# Side-chain substitutions in a minibinder against a DUF309 protein

The target is a bacterial DUF309 domain-containing protein.

Target sequence: MSGMHPRLKDAVSLFNQQDYFTCHEILEEVWRESSTDDKHFYEGLIRLSTGLHLRFHRRIQQGAINLLTQGLMRLEQYQPTYLGVDVARLYKEIDEHLQNLKASKKDHPGFLERWRTPRIYLID

Starting binder sequence: SKEEERKQAIRELRMYLYAFRVDNPGLSDEEVAAKARDYLINEEGVSSEIFDEAYEYLQGNEDAQEFLARLAA

The two are predicted to dock like this:
């Protein structure tokens, strides 16, 4: 396994700052330069960042639900860790967010929701 | 400026073509583009002229088309 793509850390930082739009753009660049085996992983992260953008910045709730669901499906096989990412922890936090989103029926994020956004954790 | 608006519209349209494709897997490319058009014009205030320019740019951009096709699969 090759090491972490150098721009993955930038994408993670942006994701954790809730700049999901820019995170998505960087992940597209990382995806384009990645091996075939790694592309599926990055497509999962791209779906997650796009889904959170829709939820937090555009209030497209059903699209966010669909993208987060599909992102989790892509990431499932990469647990517990992949390319330096704590996938198990990310998976859990996204799944919890997704279940709360499905239950809430609100068309915009609440204050506590913005306070407890899912994060990507790097290992080592 | 108009050039900055066009660049921003290209960035947004790239994401929304993807998002609407994922949300609407049974629609044609043209139908997905129509949904993205309606959203950007009606909800984000993008002019039809700027949308058409952004769409034309993306349709001619091979990297963008490869990305959209891969992620729509």
């Amino acid at each position: 396994m090759s090491g972490m793509h150098p721009r993955l850390k930038d994408a993670v930082s942006l994701f954790n700052q809730q700049d999901y739009f820019t995170c998505h753009e960087i992940l597209e660049e990382v995806w384009r330069e990645s091996s075939t085996d790694d592309k599926h992983f990055y497509e999962g992260l791209i779906r997650l960042s796009t889904g959170l953008h829709l939820r937090f910045h555009r209030r497209i709730q059903q699209g966010a639900i669909n993208l987060l669901t599909q992102g989790l499906m892509r990431l499932e096989q990469y647990q517990p860790t992949y390319l330096g990412v704590d996938v198990a922890r990310l998976y859990k936090e996204i799944d919890e967010h997704l279940q709360n989103l499905k239950a809430s029926k609100k068309d915009h994020p609440g204050f506590l929701e913005r306070w407890r956004t899912p994060r990507i954790y790097l290992i080592d | 400026s108009k050039e900055e608006e066009r660049k921003q519209a290209i960035r947004e349209l790239r994401m929304y073509l993807y998002a609407f494709r994922v949300d609407n897997p049974g629609l044609s490319d043209e139908e997905v583009a129509a949904k993205a058009r309606d959203y950007l014009i009606n909800e984000e205030g993008v002019s039809s002229e700027i949308f058409d320019e952004a769409y034309e740019y993306l349709q001619g951009n091979e990297d963008a088309q490869e990305f959209l096709a891969r992620l729509a699969a």

All structures and binding effects described here are computed, and only experiments could confirm them.

## 1. M15→F

The first design places phenylalanine in binder helix 1, where M15 lies against the target's F21, H24, T50 and H53. With M15→F swapped in, the binder is predicted to end up far stronger than the starting design, and the variant becomes the incumbent.

F15 touches the same residues, so the gain may come from a rigid ring fitting this largely aromatic site better than a flexible chain. Neighbouring contacts also shift, with the binder's V22 gaining a backbone hydrogen bond to target Q70.

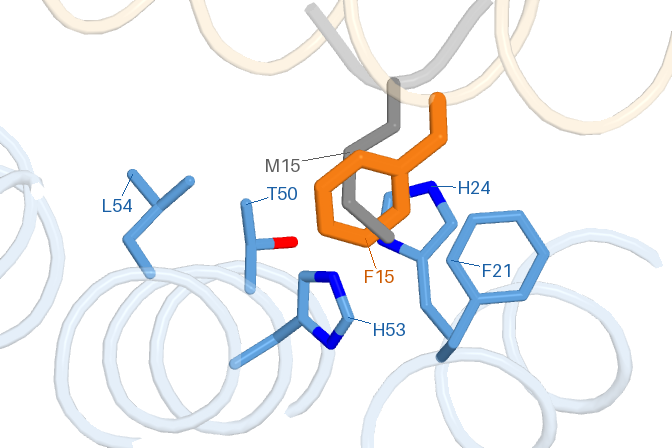
M15→F, with the old side chain in gray, the new one in orange, and target F21, H24, T50, H53 and L54 in blue. Only one of the repeated predictions is pictured each time, with dashes for its possible hydrogen bonds; a bond that most other predictions lack is treated as absent in the text.

## 2. R11→Y

Binder R11, in helix 1, rests on target F21 and forms a salt bridge with target E25. Relative to the incumbent, R11→Y makes the predicted interaction far weaker, so arginine stays.

The variant cannot be placed reliably on the target, leaving its contacts unknown. Loss of the charge pairing with E25 is a plausible cause.

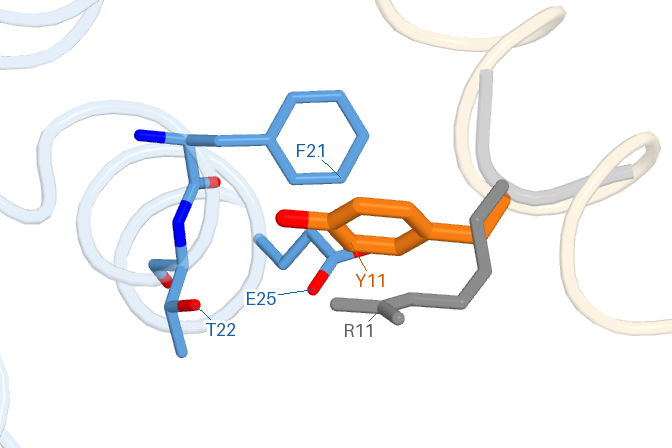
R11→Y, overlaid on the earlier design's pose, with target F21, T22 and E25.

## 3. Y18→F

In the incumbent, Y18 of helix 1 sits against the target's H24, I46 and T50. Modelling Y18→F suggests better binding, and the substitution is carried forward.

F18 keeps the same partners, so the contacts do not explain the gain. Shedding a hydroxyl beside the nonpolar I46 may help in this particular background.

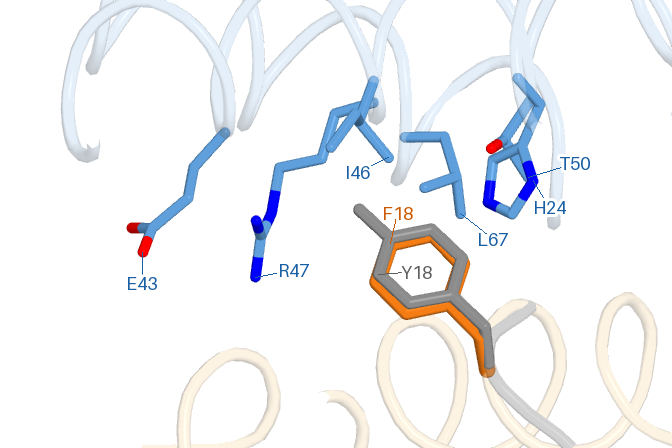
Y18→F among target H24, E43, I46, R47, T50 and L67.

## 4. E44→Q

E44, in binder helix 2, forms a salt bridge with target R58. With E44→Q present, the binder's hold is expected to stay about the same, and the incumbent stands.

The neutral glutamine only grazes R58, and binder D63 loses a backbone hydrogen bond to target R32. The salt bridge seems dispensable, perhaps because other binder residues also engage R58.

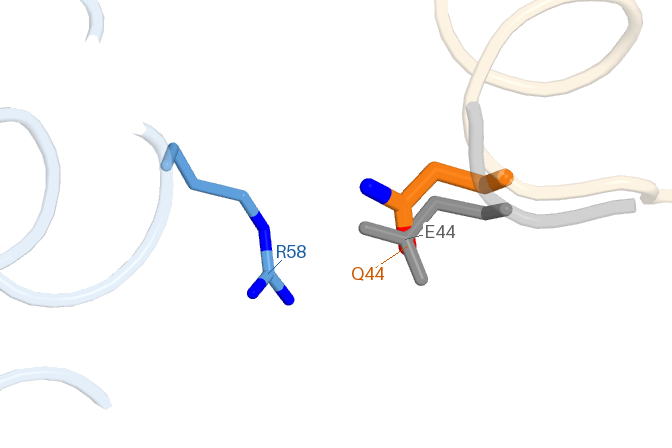
E44→Q beside target R58.

## 5. E44→D

E44→D shortens the same partner of target R58 while keeping its charge. The prediction marks this as probably a neutral change, and it is not adopted.

D44 still forms the salt bridge, suggesting that the flexible arginine can accommodate either length of acid.

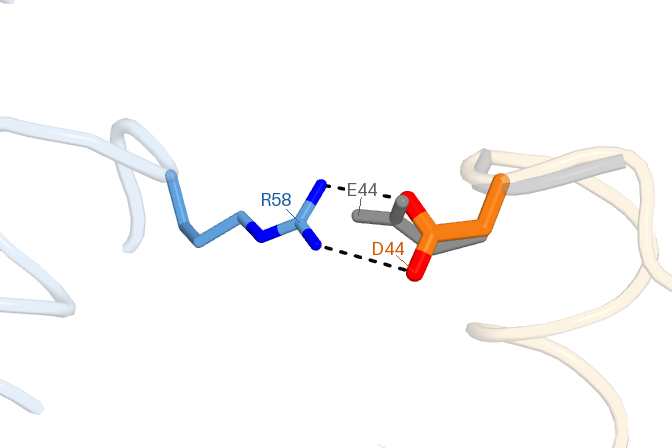
E44→D beside target R58.

## 6. L71→A

L71, in binder helix 4, lies against target E43 and makes a backbone hydrogen bond with target R47. Next to the incumbent, the L71→A variant is predicted to bind far better, and it takes over.

A71 keeps these contacts and also meets target W31. Binder A73 gains a backbone hydrogen bond to R47, while binder D23 and E44 settle against target N66 and R58, respectively. The smaller side chain probably lets the end of the helix seat more closely.

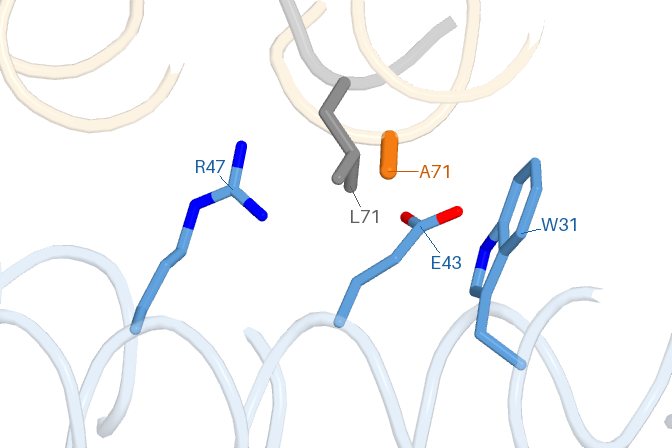
L71→A with target W31, E43 and R47.

## 7. E44→D alongside A71

In the new incumbent, E44 both lies against target R58 and pairs with its charge. Swapping in E44→D here leaves predicted binding much as it is, so glutamate remains.

Aspartate preserves the salt bridge but gives up the packing, which appears to contribute little.

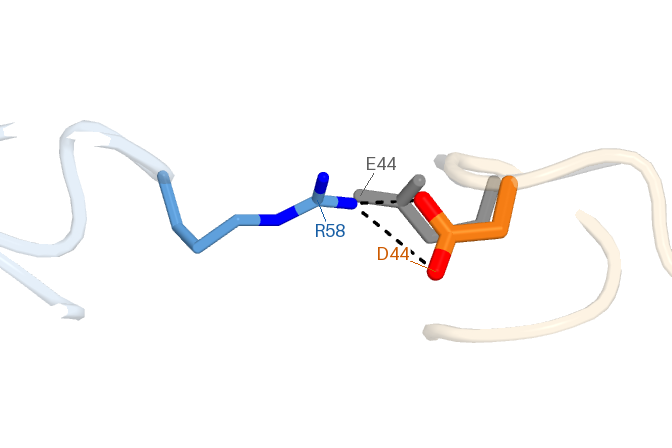
E44→D and the target's R58.

## 8. F67→H

F67, in binder helix 4, nestles against the target's E28, W31 and I46. Compared with the incumbent, F67→H weakens the computed interaction and is set aside.

H67 retains E28 and I46 but loses W31. Among other shifts, binder F18 parts from target T50. The smaller, more polar ring is probably a poorer match for the tryptophan surface.

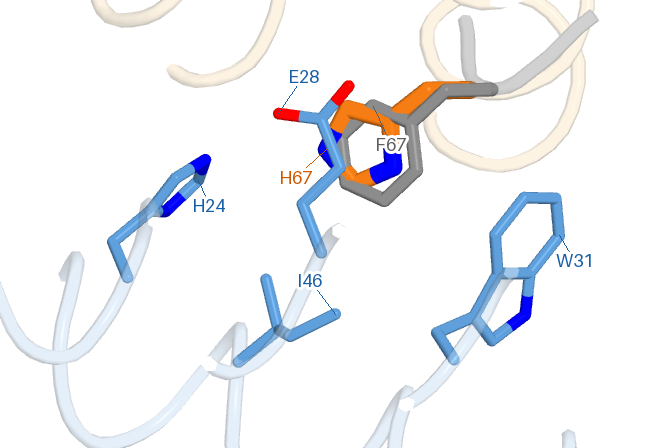
F67→H with target H24, E28, W31 and I46.

## 9. D23→G

D23, in binder helix 1, touches target N66 and hydrogen-bonds to it. Evaluating D23→G suggests essentially unchanged binding in the model, and the incumbent is kept.

Glycine bonds to N66 through the backbone, which may make a side chain unnecessary. Elsewhere, binder Y16 gains a hydrogen bond to target H53 and binder E12 loses its salt bridge with target R58, changes that may offset each other.

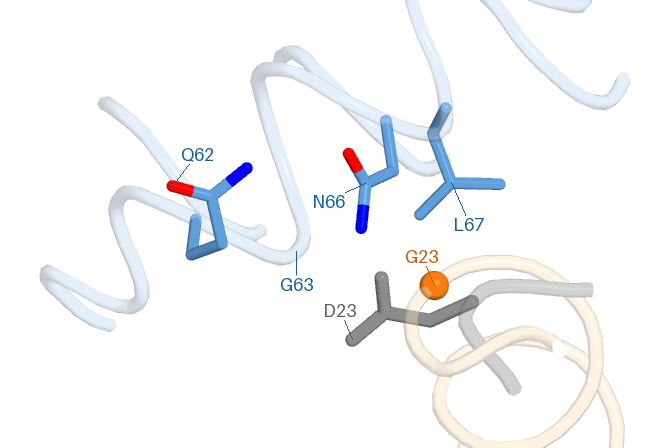
D23→G near target Q62, G63, N66 and L67.

## 10. D23→N

D23→N turns the binder acid that contacts target N66 into an amide. With it in place, the binder's grip is predicted neither to tighten nor to loosen appreciably, so D23 stays.

N23 hydrogen-bonds to N66 and to the backbone of target G63, and rests against G63 and target L67. These added contacts bring no evident benefit, possibly because others, including binder Y16 against target R58, are lost.

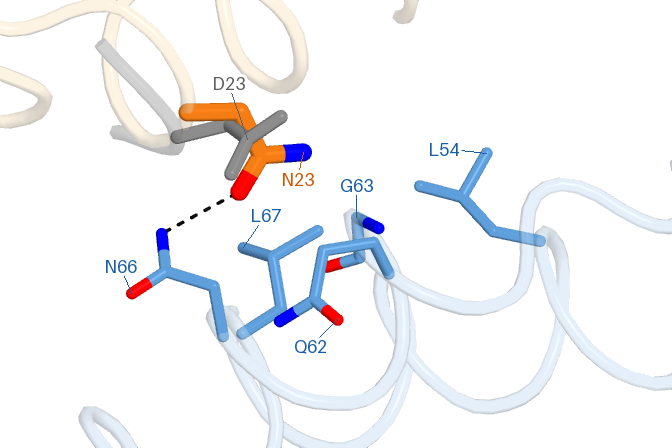
D23→N near target L54, Q62, G63, N66 and L67.

## 11. A73→E

A73, in the loop at the binder's C-terminus, makes backbone hydrogen bonds with the target's R47 and R74. By the computed estimate, A73→E is probably neutral, and it is not retained.

E73 keeps only the bond to R74 and forms no salt bridge with either arginine. This position seems to act mainly through its backbone.

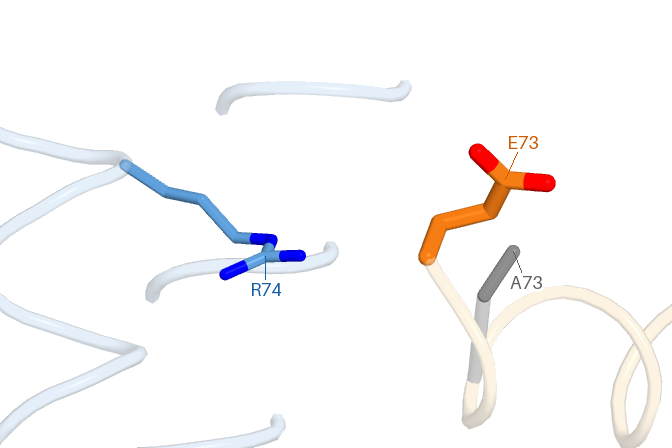
A73→E beside target R74.

## 12. D23→T

This design puts a branched side chain where binder D23 meets target N66. Set beside the incumbent, the D23→T variant is predicted to bind about equally well and does not replace it.

T23 lies against the target's G63, N66 and L67 without the hydrogen bond. Together with glycine and asparagine, it points to a tolerant position.

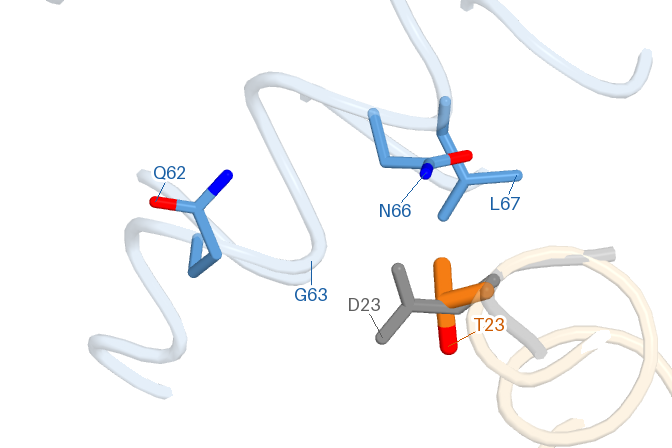
D23→T near target Q62, G63, N66 and L67.

## 13. E12→D

E12, in binder helix 1, rests on target F21 and forms a salt bridge with target R58. With E12→D swapped in, the design is expected to bind much like the incumbent, which stays.

The shorter D12 only brushes F21 and no longer pairs with R58. As at position 44, an individual salt bridge to this arginine appears expendable.

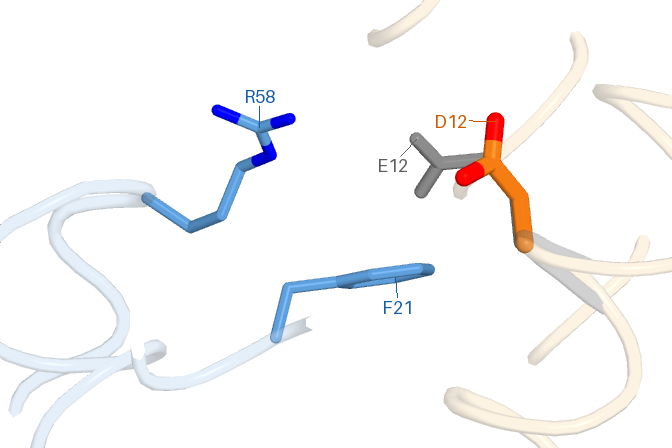
E12→D with target F21 and R58.

## 14. F18→Y

Binder F18 now contacts the target's H24, I46, R47 and T50, and F18→Y restores the starting residue. Relative to the incumbent, this makes the modelled interaction neither clearly stronger nor weaker, so F18 is kept.

Y18 loses T50 but retains the other partners, while binder Y16 and Y39 gain hydrogen bonds to target H53 and R58, respectively. Phenylalanine's advantage in design 3 may therefore depend on context, since L71→A has been introduced in between.

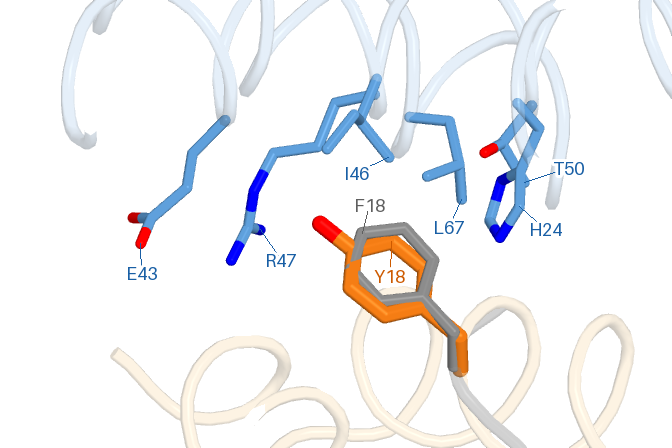
F18→Y among target H24, E43, I46, R47, T50 and L67.

## 15. F67→Y

F67→Y adds a hydroxyl to the binder ring that meets target E28, W31 and I46. The calculation suggests roughly unchanged binding, and phenylalanine remains.

Y67 keeps these partners and adds a hydrogen bond to target H24. Given the result with histidine, a six-membered ring that reaches W31 seems to matter more than an extra polar contact.

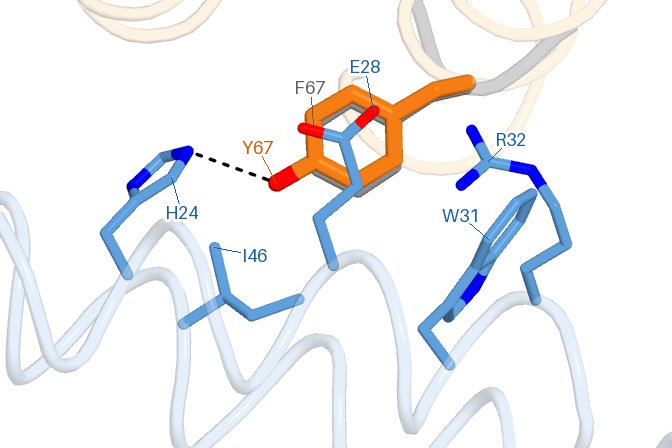
F67→Y with target H24, E28, W31, R32 and I46.

## 16. A71→E

Binder A71 sits against target W31 and E43, with a backbone hydrogen bond to target R47. Once A71→E is present, the binder's hold is predicted to loosen, so alanine stays.

E71 gains a salt bridge with R47 but loses W31 and brings its negative charge close to E43. Binder A73 also loses its backbone bonds to target R47 and R74. Bulk and repulsion probably outweigh the new pairing, as well as one between binder R70 and target E43.

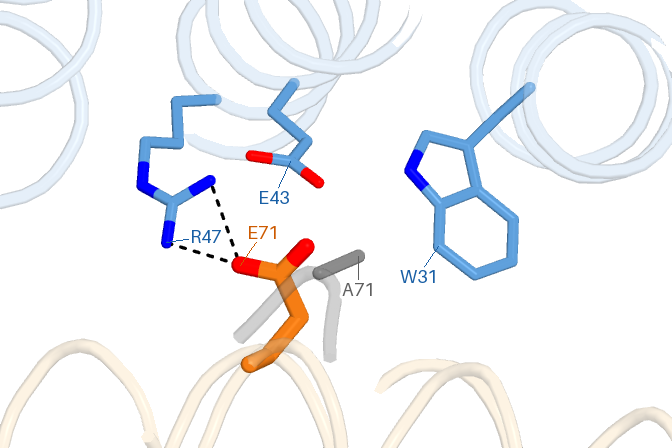
A71→E with target W31, E43 and R47.

## What the target favors

The best design carries M15→F, Y18→F and L71→A. It is predicted to bind far better than the starting design, and its interface is modelled with confidence.

Final binder sequence: SKEEERKQAIRELRFYLFAFRVDNPGLSDEEVAAKARDYLINEEGVSSEIFDEAYEYLQGNEDAQEFLARAAA

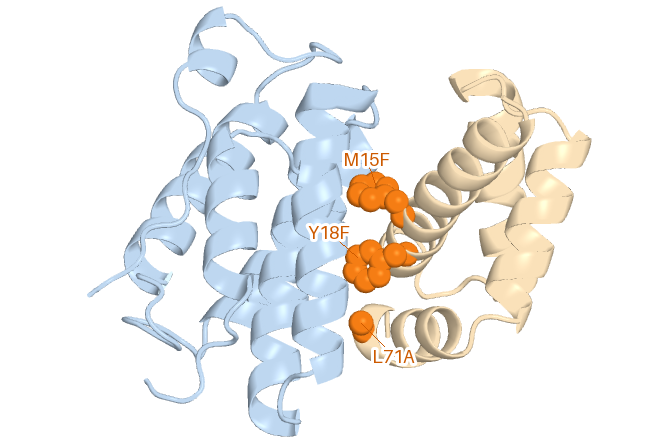
The final complex, with the target in pale blue, the binder in pale orange, and the side chains changed by M15→F, Y18→F and L71→A as orange spheres.

The predictions favor an interface carried by binder helices 1 and 4. In helix 1, they favor phenylalanine at position 15, against target F21, H24, T50 and H53, and arginine at 11, paired with target E25. Position 18 suits an aromatic ring, with phenylalanine matching or bettering tyrosine. In helix 4, they favor phenylalanine or tyrosine at 67, against target W31, and a small residue, alanine, at 71, which appears to let the terminal backbone reach target R47.

Binder positions 12, 23, 44 and 73 tolerate the individual substitutions tried, without predicted gain. The choices to avoid are tyrosine in place of R11, the smaller polar ring of histidine at 67, and a bulky or acidic side chain at 71, beside target E43.